# Interface mutations in a minibinder against Csm2

## The starting design and its pose

The starting design is a 75-residue minibinder whose two helices, joined by an acidic loop, lie across a helical surface of the type III-A CRISPR-associated protein Csm2 from Thermodesulfobacteriota. All structures and binding effects described here are inferred by computation, and none has been measured.

Target sequence: MSACEFEKEIDAIIVQGDPKTLVRVAEQIAGRMTPKRRDGRVDEGSSVTTSQIRNIYGTSKTIQMKLKKDNIAEMFGRLVLLKPKMAYADGRVNKGSSQDRAKVPGFKTLVECLSHAIDLADGREERMKRFFDFFEAILAYHKAEGGK

Starting binder sequence: MKKLTEKYEEEFAELFLERMRELRKKHAEKFKKYLEANDDGGDDDDDELFEEIFNLLAQLFKDLKKEFLEKQKKQ

Predicted structure:
Amino acid sequence: MSACEFEKEIDAIIVQGDPKTLVRVAEQIAGRMTPKRRDGRVDEGSSVTTSQIRNIYGTSKTIQMKLKKDNIAEMFGRLVLLKPKMAYADGRVNKGSSQDRAKVPGFKTLVECLSHAIDLADGREERMKRFFDFFEAILAYHKAEGGK
Amino acid sequence: MKKLTEKYEEEFAELFLERMRELRKKHAEKFKKYLEANDDGGDDDDDELFEEIFNLLAQLFKDLKKEFLEKQKKQ
């Protein structure tokens, strides 16, 4: 039915540049990444860890740091290639051969939302910058909410 | 957990993004070492850099949210 949870909101974030929606959705995604037990504590066994994010974020950060007016098309090409990298990482995290349920469903949510945001960035520098802000906001919330 | 009212949400979002971008600039030199190494597969030094960055982002969020929750209470 849709590319990801929050599909319309991510349109507002990337295409329209709506900071309120960016921060609100980043918090919601971080919440998916840090599910809680009945006692209110983070369920660490089903939560996204910073090590699971690290390579994806590092690639994103490298692109962000190298982005200039004269290389936008090249940098967007690298950003698009992050999509299969994220799908592979999701497969490693969630799709074991003998276990049929996502072990870390918030990682799948993250990957799908970031993948949609990359599509919407569409080689436009201002939108690529909004993608970087969105990803970092998600990570800030994730770490603040107890992500390990 | 405690939630900002609509009155403060837009101001918080704009300031959080501004401060996040400032943090990014302030630590650009540390990230330059990572870029020069350019290894996707994992230097232990990369682990420490990312942990530091994630902790700084989290602290920024916590500090700013505390400030805005206090503003909200003082009304």

On the binder's first helix, F12, A13 and L17 cover a nonpolar patch formed by target P19, L22 and V23. Binder R21 pairs with target D133, and binder R24 with both D133 and E136, while F31 and L35 rest against target M65. The second helix lays F50 and F54 against target Y57, then runs past target A140 and A144. Each variant is built on the incumbent, the best design so far, and is compared with it.

## Along the target helix from D133 to A144

F61L, in the second helix, raises predicted affinity. The phenylalanine lies against target Y141 and A144, whereas leucine keeps Y141 and exchanges A144 for A140. A smaller, branched hydrophobe probably fits this alanine-lined surface more comfortably than a rigid ring does. This variant becomes the incumbent.

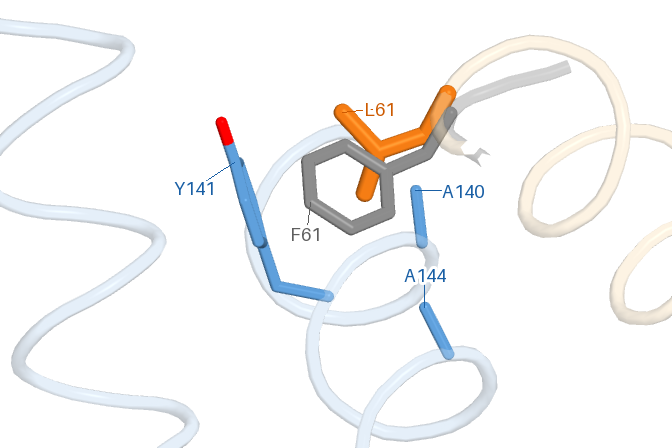
Binder mutation F61L, with the old side chain in gray, the new one in orange, and target A140, Y141 and A144 in blue. Here and below, any dashes link polar atoms that lie close in one sampled model; some don't hold up in repeat predictions, and the text doesn't count them.

With N55D, also in the second helix, predicted binding is essentially unchanged. Asparagine only grazes target K143, and aspartate forms a salt bridge with it. That lysine already pairs with binder E51, so another acid may add little beyond the cost of shedding its water. The incumbent keeps N55.

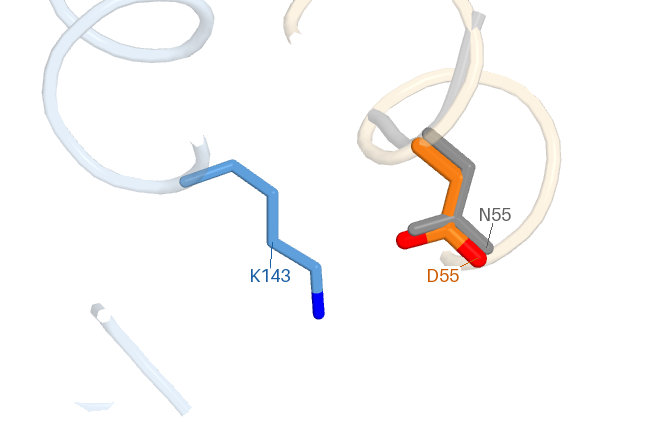
Binder N55D beside target K143.

Predicted affinity falls with R21I in the first helix. Arginine forms a salt bridge with target D133, but the short, uncharged isoleucine finds no lasting partner. Binder R24 also loses its packing against target Q64, as does binder F50 against G58. Reach and positive charge appear to be useful opposite this acidic part of the target, and R21 stays.

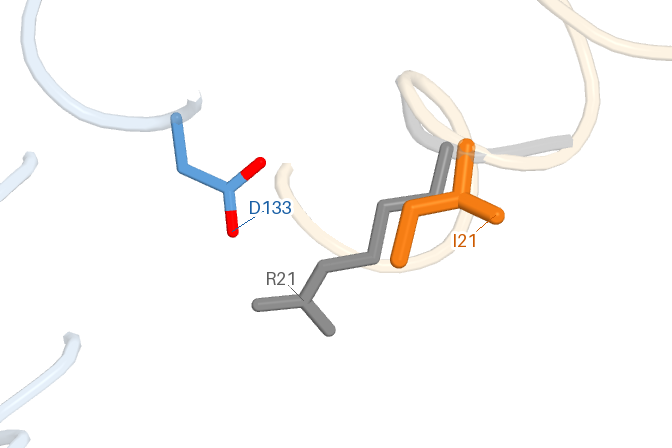
Binder R21I near target D133.

## The P19 patch and the target surface near the binder's loop

Together, A13G and F50S make predicted binding much weaker. In the first helix, A13 fits against target P19 and V23, which glycine scarcely reaches. In the second, F50 covers target R54, Y57 and G58, while serine merely brushes R54. Both mutations remove nonpolar surface, and glycine may also loosen the helix. Their shares of the loss cannot be separated, and neither is kept.

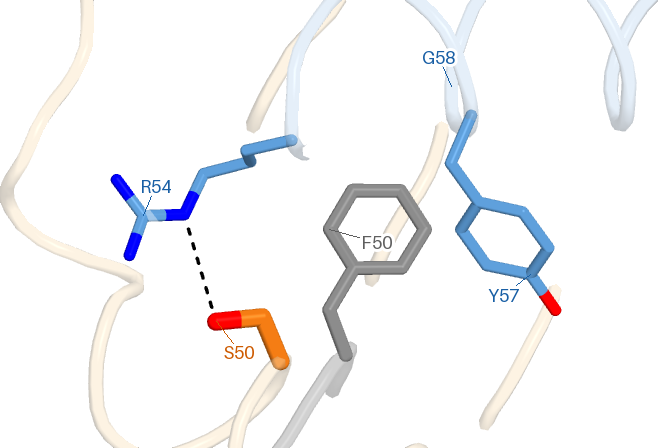
Binder F50S with target R54, Y57 and G58.

The modelled interface improves when E14Y in the first helix is combined with N38D in the loop. Tyrosine rests on target P19, as glutamate did, but offers a broad ring of the kind that often stacks well on proline. N38 has no consistent target contact, and D38 comes just within reach of the positively charged target R78.

Nearby, binder Y34 gains packing against target K61 and T62, and the backbone of binder A37 gains a hydrogen bond to target K66, while binder L35 leaves T62. The benefit could come from either mutation, directly or through this adjustment. Both join F61L in the new incumbent.

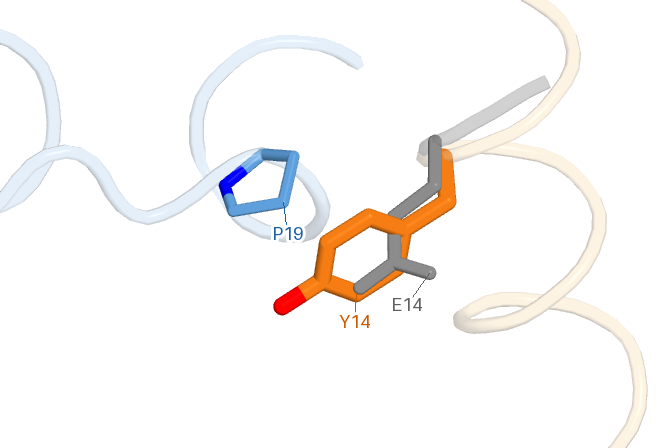
Binder E14Y against target P19.

L35F, near the end of the first helix, weakens predicted binding. Leucine sits against target M65 and K66, whereas phenylalanine contacts K61 and M65. Binder Y34 loses its packing on target K61 and T62, and the hydrogen bond from binder A37 to target K66 disappears. The larger ring seems to unsettle its neighbours, and the incumbent retains leucine.

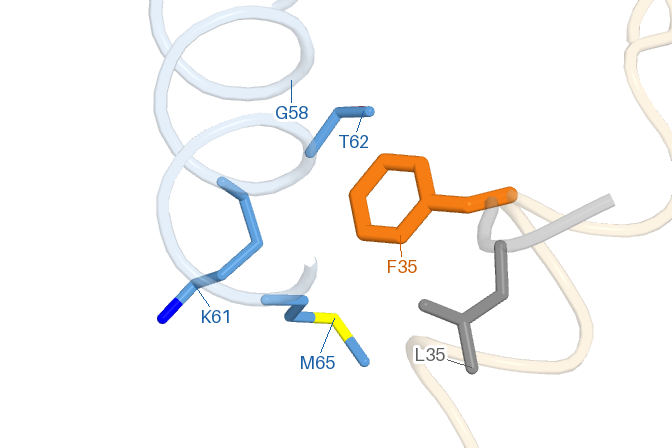
Binder L35F with target G58, K61, T62 and M65, the old binder superimposed on the new pose.

Pairing L35F with E51D in the second helix also lowers predicted affinity. Here F35 lies on target T62 and M65 in place of M65 and K66. Shortening E51 to aspartate costs its salt bridge with target K143, leaving only marginal contact with T50 and K143. Binder Y34 comes off target T62, and the loop loses its hydrogen bonds to target K66 and T59. Since L35F is unfavorable alone, the effect of E51D remains uncertain. The pair is dropped.

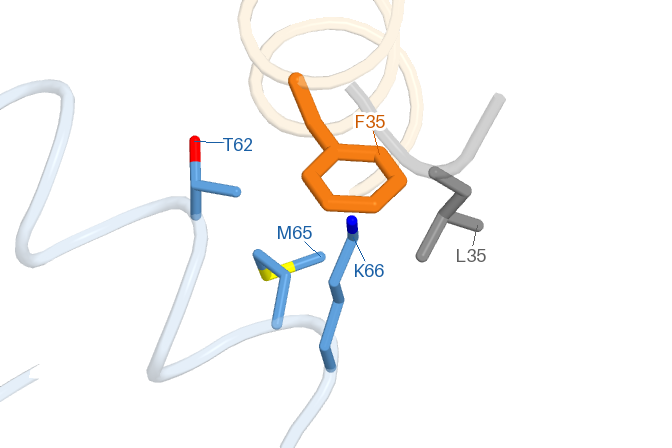
Binder L35F beside target T62, M65 and K66, with the old binder overlaid on the new pose.

## The second helix and the adjoining loop

N55D, now made on the incumbent carrying Y14 and D38, again leaves predicted affinity about level. A glancing contact with target K143 once more becomes a salt bridge. In both backgrounds, then, a plausible new ion pair brings no clear computed benefit, and it is not adopted.

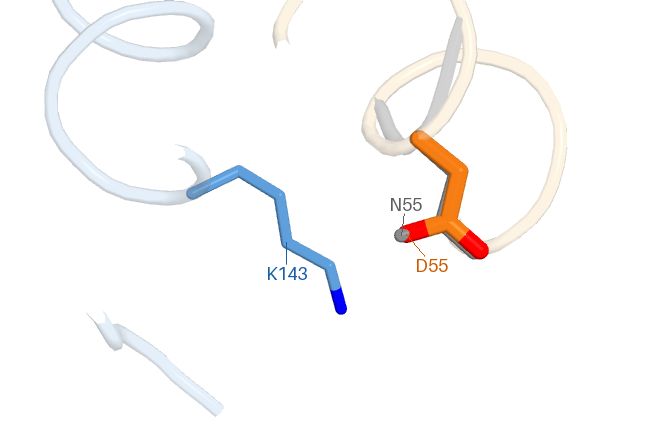
Binder N55D and target K143.

The modelled interface deteriorates with A58N. This second-helix alanine fits against target K143 and A144. Asparagine keeps the K143 contact and replaces the packing on A144 with a hydrogen bond to its backbone. Binder R24 and L57 gain packing on target D133 and E136, respectively, but R24 leaves target Q64, and binder G41 and D44 lose their links to target T62 and R54. A larger polar group probably disturbs the close approach of the helices, so that the new hydrogen bond does not repay its cost. A58 is retained.

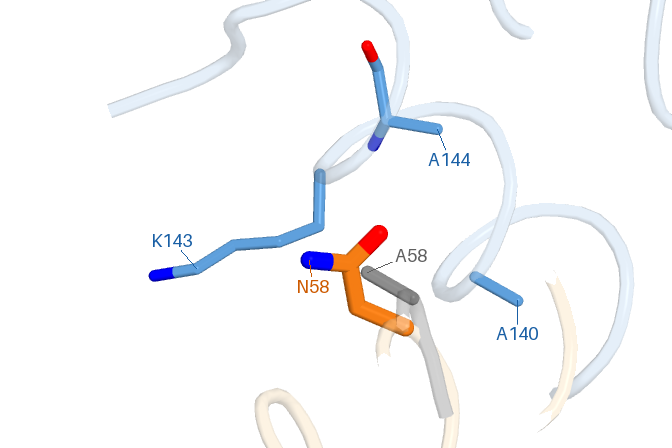
Binder A58N with target A140, K143 and A144.

Predicted binding is weaker for L35F combined with the loop mutation D43Q. The ring contacts target G58, K61 and M65 and gives up leucine's contact with K66. D43 lies at the fringe of target R54 and N55, and glutamine makes no persistent contact. Binder F31 and Y34 both lose target K61, and Y34 also loses T62. The result resembles that of L35F alone, so it says little about the charge at position 43. Neither mutation is carried forward.

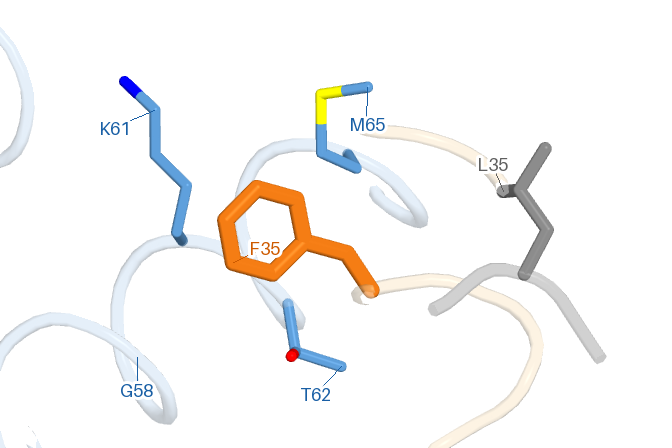
Binder L35F among target G58, K61, T62 and M65, with the old binder aligned to the new pose.

F68Y makes no appreciable difference to predicted binding. This position lies toward the end of the second helix, where neither ring engages the target steadily, so the added hydroxyl has no evident partner across the interface. The incumbent is unchanged.

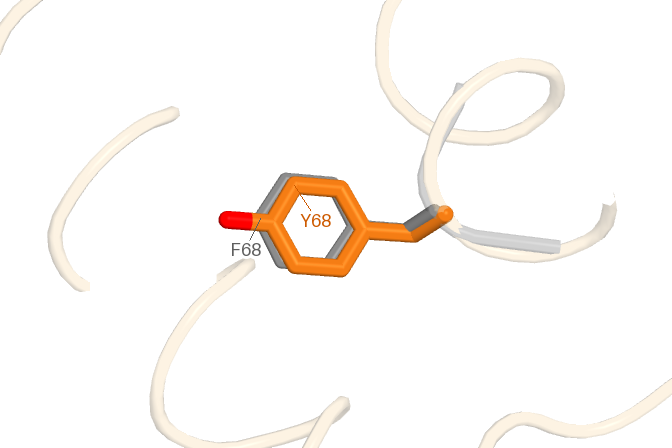
Binder F68Y, with no target residue near enough to be drawn.

## The first helix and the aromatic contacts around target Y57

Predicted affinity falls sharply with L17E and R24K, both in the first helix. L17 covers target P19 and L22, whereas glutamate keeps only P19 and brings a negative charge close to target D133. Lysine at position 24 preserves the salt bridges with target D133 and E136, packing against E136 in place of Q64. Contacts made by binder Y34 and L35 also shift. Putting an acid on a nonpolar patch beside another acid is a likely cause of the loss, although this variant does not isolate it. Both mutations are discarded.

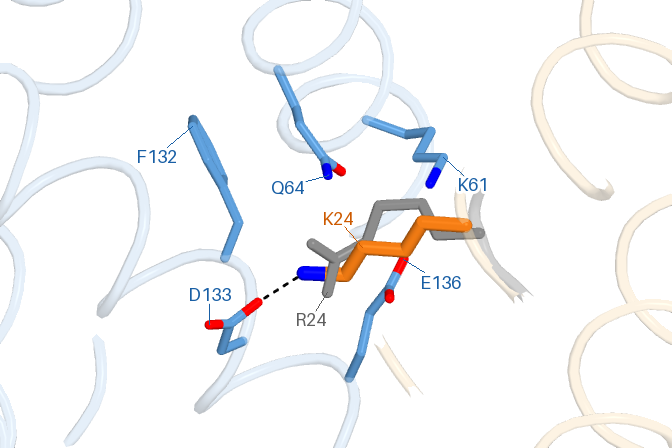
Binder R24K with target K61, Q64, F132, D133 and E136.

When F31Q and F50L replace a ring in each helix, the modelled interface deteriorates. F31 spans target K61 and M65, but glutamine holds only M65. Leucine at position 50 retains target R54 and Y57 and trades G58 for T50. Binder Y34 also loses target K61 and T62, and binder L35 loses K66. Flat rings may cover the long side chains and exposed glycine of this target helix more effectively, but either mutation could be responsible. Both phenylalanines stay.

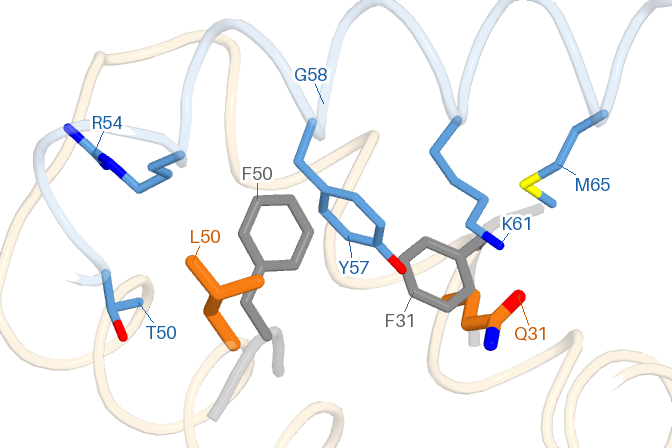
Binder F50L and F31Q with target T50, R54, Y57, G58, K61 and M65.

The variant carrying L17F and F54W has far weaker predicted binding. Phenylalanine at position 17 keeps target L22 but moves from P19 to D133. In the incumbent, F54 sits among target T50, I53, Y57, L139 and K143. Tryptophan loses Y57, extends to H142, G147 and K148, and donates a hydrogen bond to the L139 backbone.

Elsewhere, binder E10 and Y34 gain contacts, while M20 separates from target D133 and A137, and R24 from target Q64. Extra bulk at one or both mutated sites may displace the middle of the first helix, despite the wider reach of tryptophan. The pair is not kept.

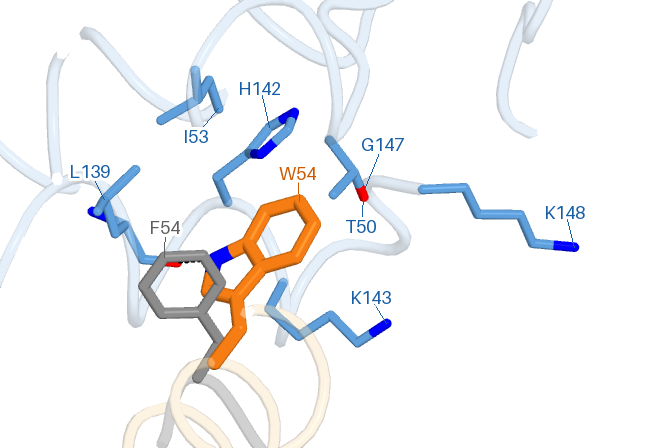
Binder F54W among target T50, I53, L139, H142, K143, G147 and K148.

K32L lowers predicted affinity. Lysine and leucine alike only skim target M65 from the first helix, so the direct contacts do not explain the result. The effect may be indirect, since binder Y34 loses target K61 and T62, and binder L35 shifts from K66 to T62. The incumbent keeps K32.

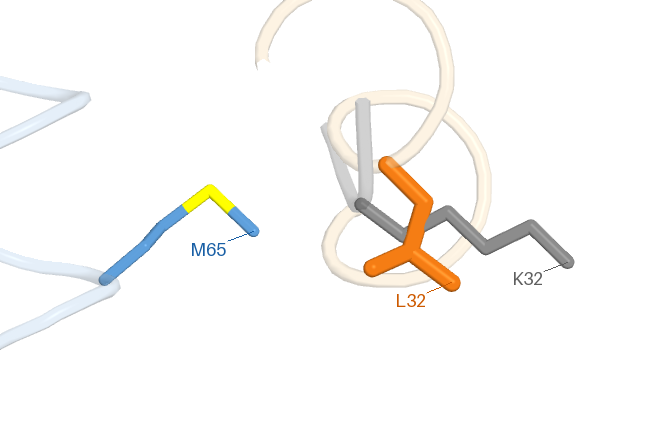
Binder K32L near target M65.

Predicted binding holds steady with E10Q, early in the first helix. Glutamate and glutamine each make only slight contact with target K20, which suggests that this peripheral charge contributes little. The mutation is not carried forward.

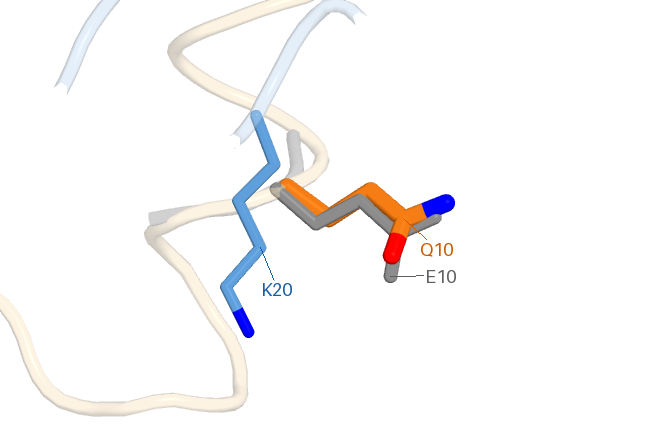
Binder E10Q near target K20.

With F16Q and F31R, both in the first helix, the modelled interface deteriorates markedly. F16 rests on target A137, whereas glutamine contacts V23 and Y141 and forms a hydrogen bond with the latter. Arginine at position 31 gives up the ring's packing on target K61 and M65 and hardly meets K61, which shares its charge. Binder R24, F50 and F54 gain some packing, but M20 loses target D133 and Y34 loses K61. The loss of hydrophobic surface at one or both positions probably outweighs the new hydrogen bond. The incumbent stands.

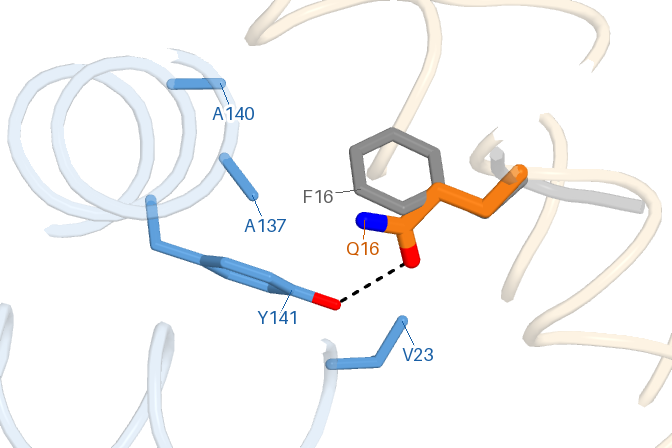
Binder F16Q with target V23, A137, A140 and Y141.

## The acidic patch and the surface around target K143

R24K together with K62I weakens predicted binding. In this variant, lysine at position 24 pairs with target E136 and remains near the like-charged K61, but it lacks arginine's contacts with D133 and Q64. In the second helix, isoleucine at position 62 rests on target A144 as lysine did. Binder M20, Y34 and D40 lose interactions with target D133, T62 and T59, respectively. Arginine's broad guanidinium group may span the target acids more reliably, although lysine reaches both in the L17E variant and R24K is never tested alone. Neither mutation is retained.

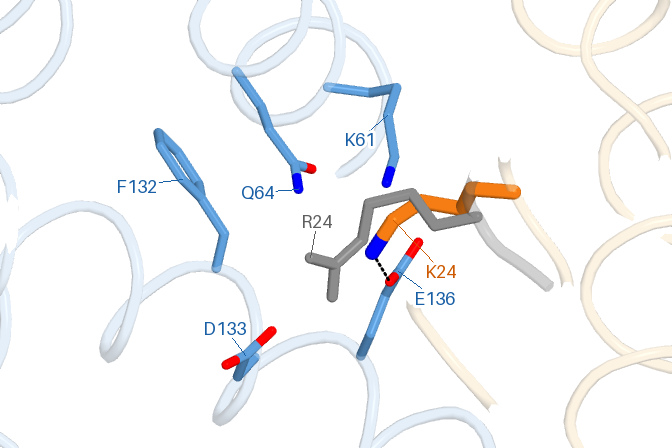
Binder R24K beside target K61, Q64, F132, D133 and E136.

F54I leaves predicted affinity roughly where it was. Isoleucine keeps target T50 and K143 but loses the ring's contacts with I53, Y57 and L139. Elsewhere, binder L17 gains target D133, and binder Y34 gains G58 and exchanges its packing on T62 for a backbone hydrogen bond. Binder R24 and A37 lose their contacts with target Q64 and K66. These changes may offset one another, and a smaller hydrophobe appears to be tolerated at position 54. The incumbent keeps phenylalanine.

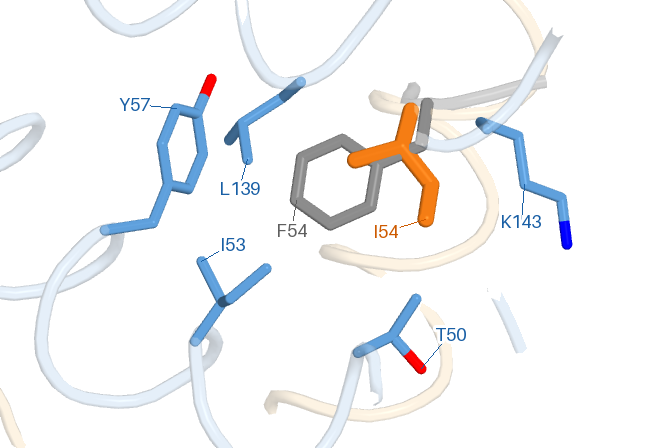
Binder F54I with target T50, I53, Y57, L139 and K143.

## The interface as a whole

The best design overall carries F61L, E14Y and N38D. Its predicted binding is much stronger than that of the starting design, and its interface is modelled with confidence.

Final binder sequence: MKKLTEKYEEEFAYLFLERMRELRKKHAEKFKKYLEADDDGGDDDDDELFEEIFNLLAQLLKDLKKEFLEKQKKQ

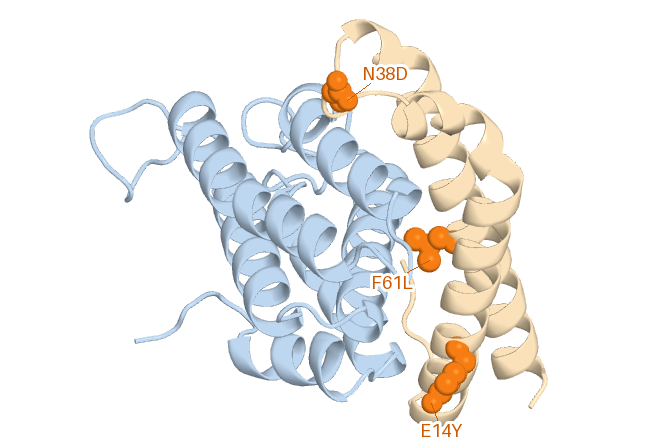
The whole final complex, with the target in pale blue, the binder in pale orange, and the side chains that differ from the start as orange spheres.

The predictions favor a binder with well-fitted hydrophobic side chains along both helices. On the first helix, A13 and L17 cover the target's P19 patch, F16 and M20 meet A137, and F31, Y34 and L35 follow the stretch from K61 to K66. On the second, F50 covers target R54, Y57 and G58, and position 54 accepts phenylalanine or isoleucine. The clearest preferences come from single mutations: leucine over phenylalanine at positions 35 and 61, alanine over asparagine at 58, and lysine over leucine at 32. Y14 and D38 are supported only as a pair.

The models also favor complementary charge around this packing. Binder R21 and R24 face the acidic patch of target D133 and E136, with the evidence for arginine firmest at position 21. Binder D40 pairs with target K85, D44 and D47 with R54, and E51 with K143, although a further acid at position 55 adds no predicted benefit.

The changes to avoid, on these predictions, are removing the R21 salt bridge and adding bulk at positions 35 or 58. Paired mutations also caution against polar replacements at 16, 17, 31 and 50, glycine at 13, and enlarging 17 and 54 together, though they cannot assign the loss to any one site. On this surface, a new hydrogen bond is not expected to help when it comes at the expense of close nonpolar packing.